User: The target is the acyl-CoA thioester hydrolase YbgC from Shigella flexneri: MNTTLFRWPVRVYYEDTDAGGVVYHASYVAFYERARTEMLRHHHFSQQALMAERVAFVVRKMTVEYYAPARLDDMLEIQTEITSMRGTSLVFTQRIVNAENTLLNEAEVLVVCVDPLKMKPRALPKSIVAEFKQ

The starting antibody Fv is: VH: EVQLVESGAEVKKPGSSVKVSCKASGYTFSTQAIHWVRQAPGQGLEWMGGILPGVGAAYYAQKFQGRVTITADESTSTAYMELSSLRSEDTAVYYCARTRSWFYSKFDVWGQGTTVTVSS VL: QSALTQPASVSGSLGQSVTISCTGTSSNIGGYYAVSWYQQHPGKAPNLMIYEDDRSSGVSNRFSGSKSGNTASLTISGLQAEDEADYYCSSRASVRTWVFGGGTKLTVL

Backbone model:
């Protein structure tokens, strides 16, 4: 069993939807990014603190499956886990369910740790590895 | 108390079909993937395919494409694997197993296995 | 033929350590797909032991997983008689397909 599942609530607003009141496909990408940001913050890795240490995460690859639409005013739960770590990279596995516990979306997100001043890969901070490797 | 309980052993003739069931309990059936893995006598584990029940999307190993059909019935929380055109080399134990979704490679719950014997 | 290569057998004495290898490619183990390890006693279903380097609930800390390059390793320390079983690695072969290693029979001497 994986015990590191992080859950983050997102309310769907007008800005997230198209003319039909259905969440636009790109809005899911933003929801996933917010959840990853909040997972890191929950574990004491705020974006501000990471930038001060010359650490940033950039998405190298994202695979998204769209199963059913989210709609205006839905309360979504974004579920996030780190499922792989390598020297300079992390893989997040993420899912979105609605209040009825219907699976709407899922994603696999490969992020690379970079030095934001040089935009070159760098090693994952030892503190992050220690926190999520158990 | 998450469980996967499979249907009973089957004896089949070559050329026929078999349909094995896998009843899930203790979790939300529709949101997690069910996979089918077989094991011939004295051999290793072989992934056959899987389904994400709430979506109905099924995917298959290339070797079994065209011979296997995997389905799910949400009302009974039961997945099915049907293998057609049986041959003697299809004699095996057939397991169902669960992953959290398609992007996970962690089969955390297994059925007890269904022995299928194909003999003439 | 399995896409993941394991030795057919390994052996070790009670109290010793053994390591079981699982070799794949740069597109799975050497890339970004996670590796899992399963123990199977005769007549029983496989049982998840390790996911990457995470032990499944109830699994002894004598079991550990690691990776280097295209090879994942399962290490069992302090061998006990009950550890005698078949061990399988698994990884994704693509976004929606999976593969198992050929299996390794562990004999405890």

What is the site like?

Model: It is mostly strands, with some adjoining loops. The target offers acidic E65, E81, E106 and E108, basic K61, R86 and R95, and nonpolar V91, L103 and L110. Every structure and outcome here is a model's prediction, and none is measured. HC and LC mark the antibody's heavy and light chains, each numbered sequentially. The starting design is the first incumbent, meaning the best design so far, and has no reliable pose on the target.

User: What does HC T31→Y + HC Y104→W + LC Y32→G do?

Model: This step is predicted to be harmful. It enlarges side chains in CDR-H1 and CDR-H3 and removes a ring from CDR-L1. Neither version is placed with confidence, so contacts cannot explain the result.

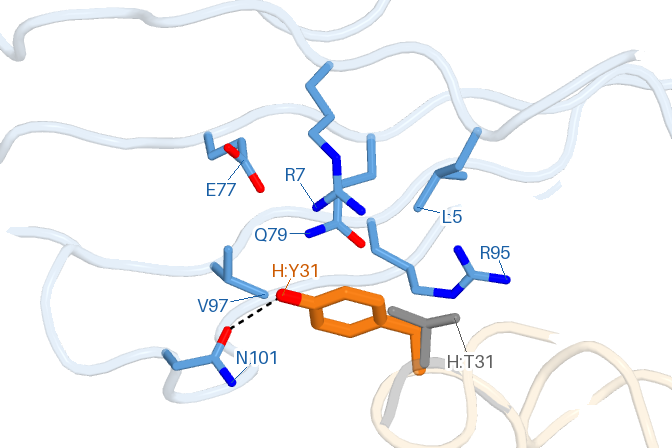
HC T31→Y near target R95, V97 and N101, with the old binder laid onto the new pose, the old side chain gray, the new one orange and target residues blue. These views use one predicted model apiece and draw its polar contacts as dashes; the text follows the consensus of the predictions, so the two can differ.

User: And HC V55→M, in CDR-H2?

Model: That gives a poorer predicted binder. Methionine is longer and more flexible than valine, but the pose remains uncertain and offers no explanation. The starting design stays.

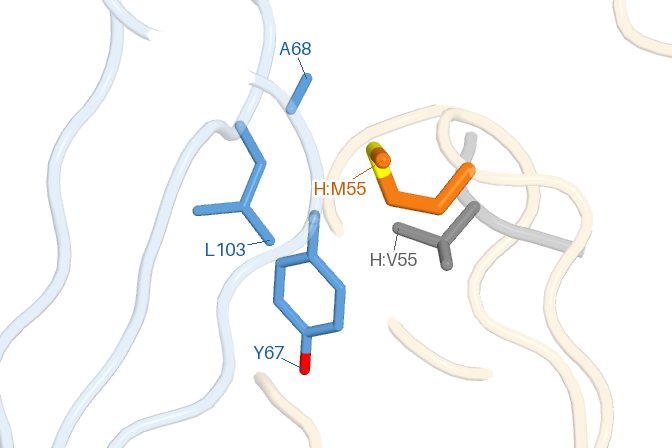
HC V55→M beside target Y67, A68 and L103.

User: How about HC T31→N + HC L52→I + HC D108→E?

Model: The design is more likely to bind, by the model, and becomes the incumbent. A defined pose now appears. HC N31, in CDR-H1, makes hydrogen bonds with target R95, one involving backbone, and with the backbone of target N101. HC I52, in CDR-H2, rests against target L103, a natural pairing of nonpolar side chains. HC E108, in CDR-H3, has no consistent target contact. All three mutations carry forward, though none can be credited alone.

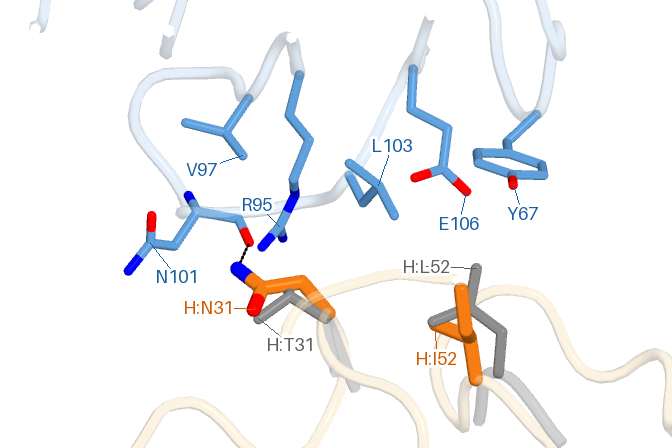
HC T31→N + HC L52→I among target Y67, R95, N101 and L103.

User: What happens with HC I52→F?

Model: It is predicted to be very harmful. Isoleucine sits against target L103, whereas phenylalanine leaves the antibody without a dependable pose. The ring may be too bulky for that spot, and isoleucine stays.

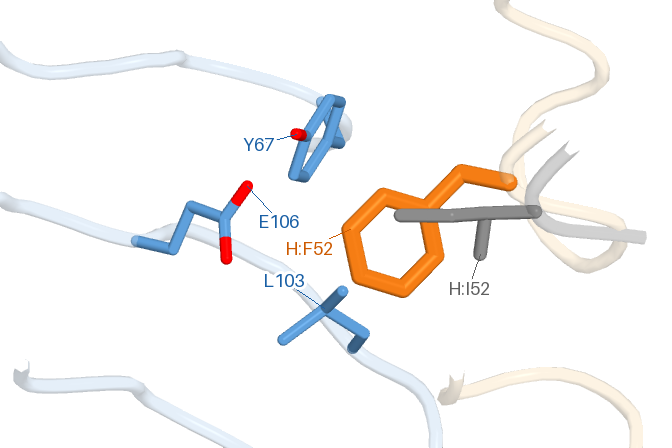
HC I52→F near target Y67, L103 and E106.

User: What about HC F103→N, in CDR-H3?

Model: The result is a far poorer predicted binder. The phenylalanine lies across target T63, E65, E106, A107 and E108, and with asparagine the placement becomes uncertain. Even polar residues have carbon-rich portions that a ring can cover, and a small amide probably cannot replace that packing.

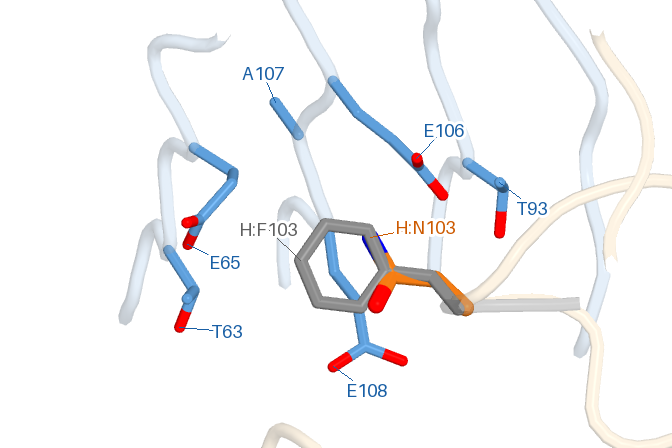
HC F103→N over target T63, E65 and E106 to E108.

User: How does HC R100→F + LC D53→Y + LC R92→Y fare?

Model: By the model, it is much less likely to bind. In the incumbent, HC R100 in CDR-H3 forms a salt bridge with target E81, LC D53 in CDR-L2 with target K133, and LC R92 in CDR-L3 with target E108. With neutral rings in their place, no clear pose remains. Charge pairing plausibly matters, but this step does not separate the pairs.

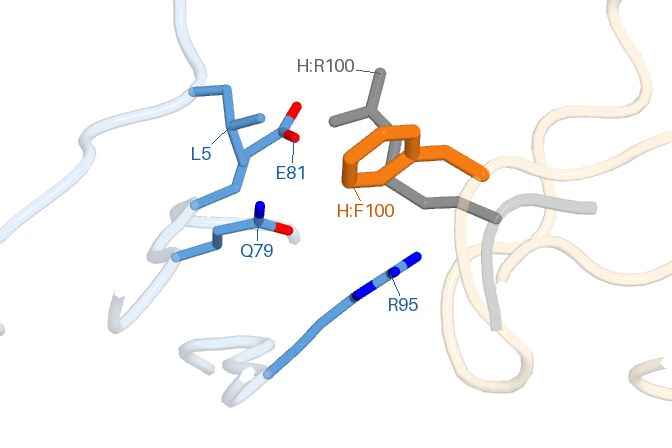
HC R100→F near target E81 and R95.

User: And HC N31→S + HC W102→L + LC V95→G?

Model: These mutations are predicted to be very harmful together, and the incumbent stands. HC N31 hydrogen-bonds to target R95 and N101, while HC W102 only grazes target Y67 and E106, and LC V95 brushes target E65. The variant has no settled pose. Serine may be too short to keep those bonds, and glycine may loosen CDR-L3.

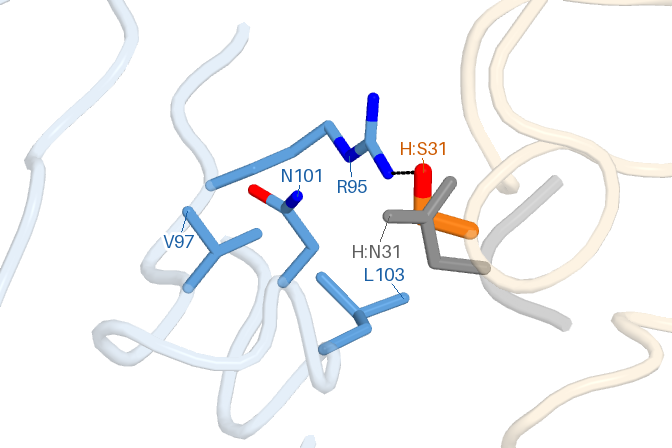
HC N31→S beside target R95 and N101.

User: What comes of HC W102→L + HC Y104→W + LC R96→G?

Model: The step is predicted to be harmless, with about the same outcome as the incumbent, which stays. HC L102 grazes the same residues as the tryptophan. HC W104 keeps tyrosine's hydrogen bond to target E81 and its packing on target E81 and T83, and also reaches target T93. LC G96 gives up a salt bridge with target E65. Gains and losses may cancel. Leucine at HC 102 seems tolerable here, which points toward the other mutations in the previous step.

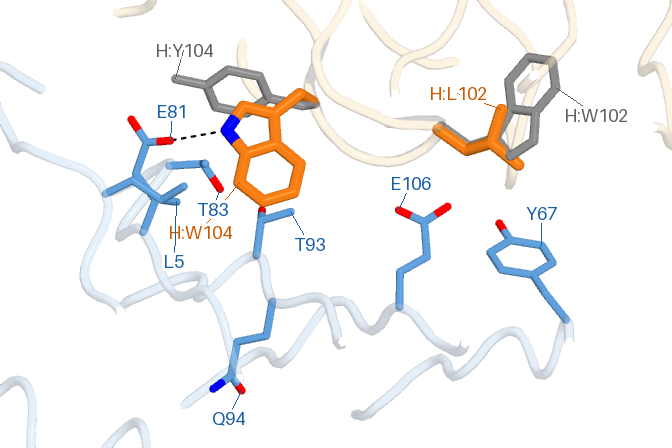
HC Y104→W + HC W102→L near target Y67, E81, T83, T93 and E106.

User: What does LC G31→D do, in CDR-L1?

Model: It is predicted to be helpful and joins the incumbent. The backbone hydrogen bond to target R86 persists, and the new carboxylate forms salt bridges with target R60 and K61. Matching that basic patch is the likely benefit, although contacts also shift elsewhere: HC W102 gains a backbone hydrogen bond to target E106, and HC Y104 loses its bond to target E81.

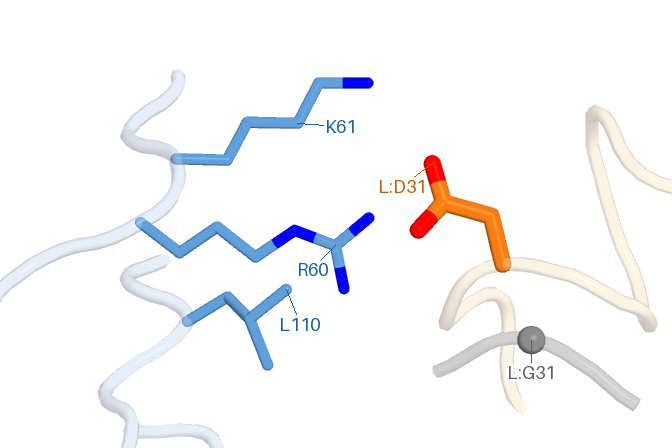
LC G31→D beside target R60, K61 and L110.

User: How about HC R100→K + HC S101→D + LC D53→Y?

Model: This is a much poorer predicted binder. HC K100 keeps the salt bridge with target E81 but lacks arginine's backbone hydrogen bond to target R95. HC S101 rests on target R95, whereas aspartate puts its negative charge beside target E106. LC Y53 trades the salt bridge with target K133 for packing and a hydrogen bond to the backbone of target M85. Repulsion and the lost charge pair could both contribute.

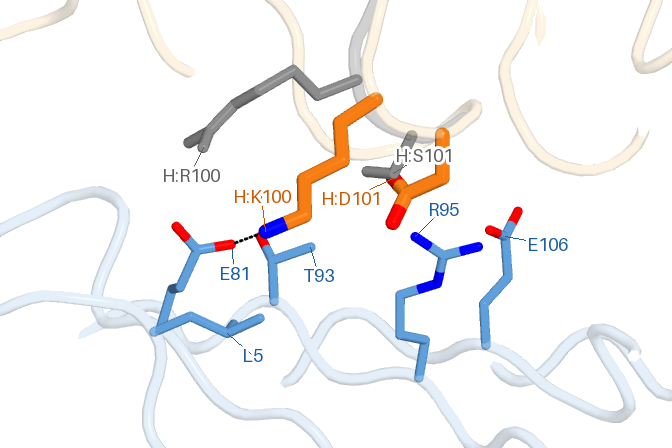
HC S101→D + HC R100→K near target E81, R95 and E106.

User: And HC N31→L + LC Y32→W + LC R96→N?

Model: The combination is a better predicted binder and becomes the incumbent. HC L31 keeps the backbone hydrogen bond to target R95 and exchanges the bond to target N101 for packing against target N101 and L103. LC W32 loses tyrosine's hydrogen bond to target E108, but still covers target K61, V91, E108 and L110 and adds V109. LC N96 meets target E65 with a hydrogen bond in place of a salt bridge. Broader nonpolar contact may outweigh the polar losses, though no mutation is isolated.

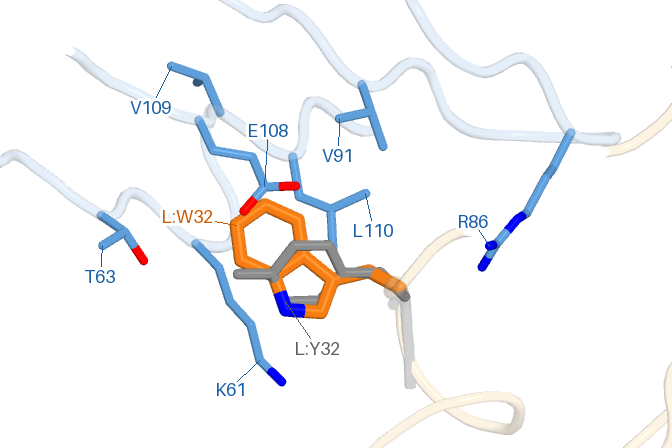
LC Y32→W among target K61, V91, E108, V109 and L110.

User: What happens with HC F103→R?

Model: The antibody becomes far less likely to bind, by the model. Arginine gains a salt bridge with target E65 and a backbone hydrogen bond to target E106. It still lies against target E106 and E108, but the ring's packing on target T63, E65 and A107 is gone. Together with the asparagine result, this suggests that a flat nonpolar surface suits the patch, despite its acidic residues. Phenylalanine stays.

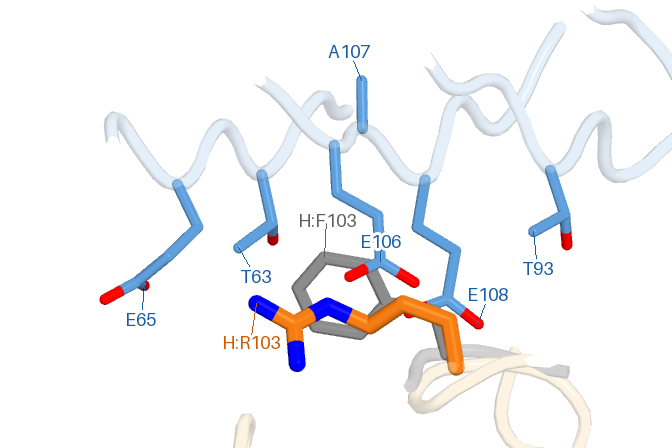
HC F103→R over target T63, E65 and E106 to E108.

User: What about HC W102→K + HC Y104→G + LC D31→Q?

Model: That set is predicted to be strongly harmful. HC K102 keeps the backbone hydrogen bond to target E106 and adds a salt bridge with target E65. However, HC G104 loses tyrosine's packing on target E81, T83 and T93, and LC Q31 loses the salt bridge with target K61 while keeping the backbone bond to target R86. The new charge pair apparently cannot offset the rest.

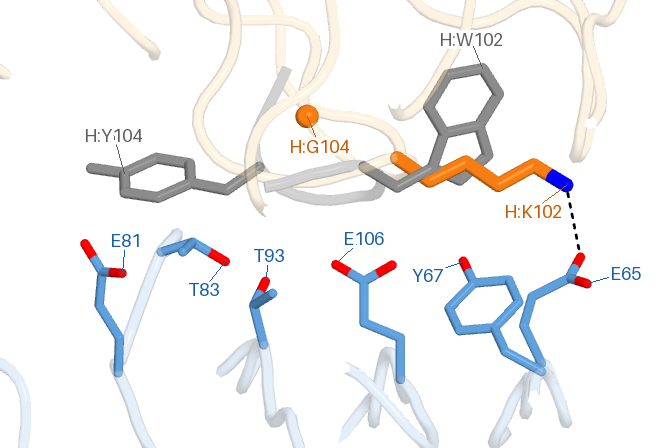
HC W102→K + HC Y104→G near target E65, E81, T83 and E106.

User: How does HC P53→Q + LC D31→G + LC R92→G fare?

Model: It yields a far poorer predicted binder, with no trustworthy pose. The glycines remove the side chains that pair with target K61 and E108, a plausible cause. HC P53 has no lasting target contact, but may help shape CDR-H2.

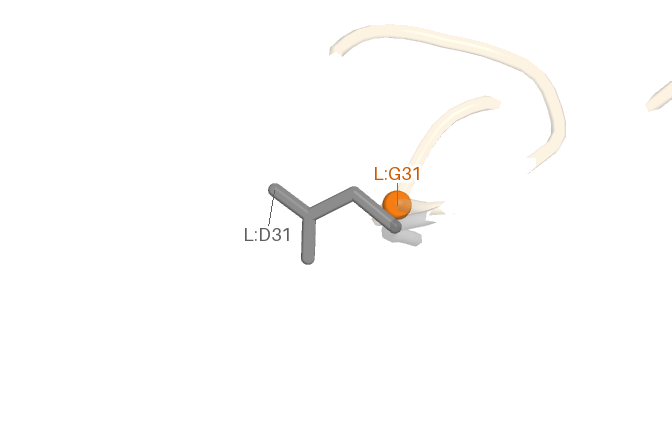
LC D31→G, with the old binder laid onto the new pose and no target residue close enough to be drawn.

User: And HC L31→A?

Model: The mutation is predicted to be harmful, so leucine stays. Leucine makes a backbone hydrogen bond to target R95 and nestles against target N101 and L103, while alanine only skims R95. HC V55 also loses contact with target L103. A methyl group is probably too small to support this part of the interface.

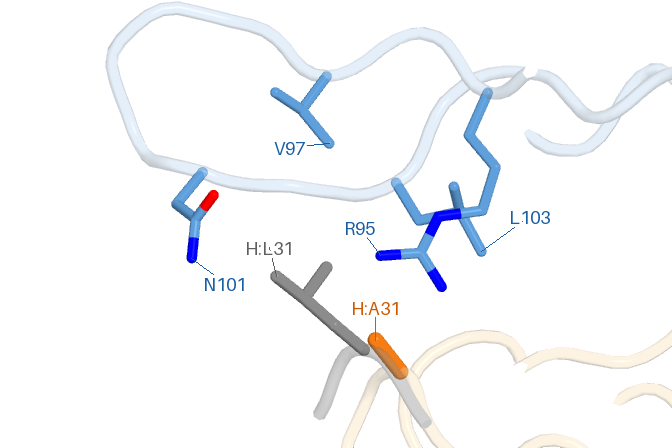
HC L31→A beside target R95, N101 and L103.

User: What does HC W102→H + HC F103→L + HC Y104→L do?

Model: By the model, this variant is much less likely to bind. The incumbent's three aromatic residues supply a backbone hydrogen bond to target E106 and packing across the strands, including target T63, A107, T83 and T93. With smaller replacements the pose is unresolved, perhaps because CDR-H3 no longer matches that surface.

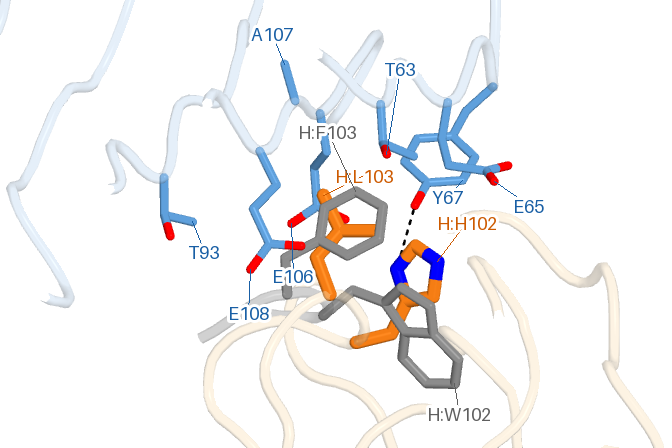
HC F103→L + HC W102→H near target T63, E65, Y67 and E106.

User: How about HC L31→Y + HC F103→L + LC A34→P?

Model: The step is predicted to be very harmful, and the antibody cannot be placed reliably. Tyrosine may crowd target N101 and L103 where HC L31 fits, and leucine may cover the strands less well than HC F103. LC A34 only brushes target R86, but proline could distort CDR-L1. These effects cannot be separated.

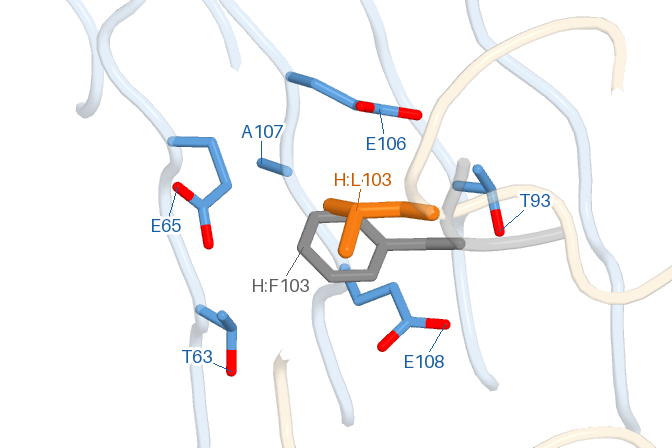
HC F103→L over target T63, E65 and E106 to E108.

User: Which design is best overall?

Model: The incumbent is a far better predicted binder than the start, with a confidently modelled interface. It carries HC T31→L + HC L52→I + HC D108→E + LC G31→D + LC Y32→W + LC R96→N.

Its sequence is: VH: EVQLVESGAEVKKPGSSVKVSCKASGYTFSLQAIHWVRQAPGQGLEWMGGIIPGVGAAYYAQKFQGRVTITADESTSTAYMELSSLRSEDTAVYYCARTRSWFYSKFEVWGQGTTVTVSS VL: QSALTQPASVSGSLGQSVTISCTGTSSNIGDWYAVSWYQQHPGKAPNLMIYEDDRSSGVSNRFSGSKSGNTASLTISGLQAEDEADYYCSSRASVNTWVFGGGTKLTVL

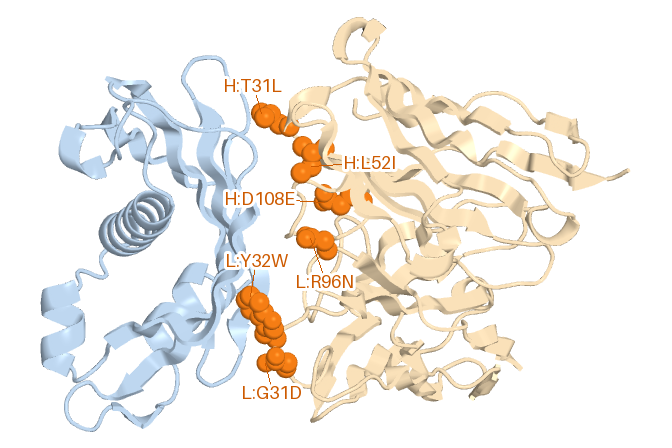
The whole final complex, with the target pale blue, the binder pale orange and side chains that differ from the start as orange spheres.

User: What does this target want from a binder?

Model: The predictions favor aromatic rings across the strands: HC F103 over target T63, E65 and E106 to E108, tyrosine or possibly tryptophan at HC 104 by target T83, and LC W32 over target V91 and L110. Near target L103 they favor medium-sized aliphatic side chains, namely HC L31, I52 and V55.

Around that packing they favor matched charges: LC D31 with target K61, LC E52 with target R86, LC D53 with target K133, LC R92 with target E108, and HC R100 with target E81. Single mutations support HC L31, I52 and F103 and LC D31 most directly, while the rest lean mainly on combined steps or modelled contacts.

The predictions disfavor asparagine or arginine at HC 103, phenylalanine at HC 52 and alanine at HC 31. Less directly, they argue against an acid beside target E106, stripping out several salt bridges, or giving up ring packing for a new charge pair.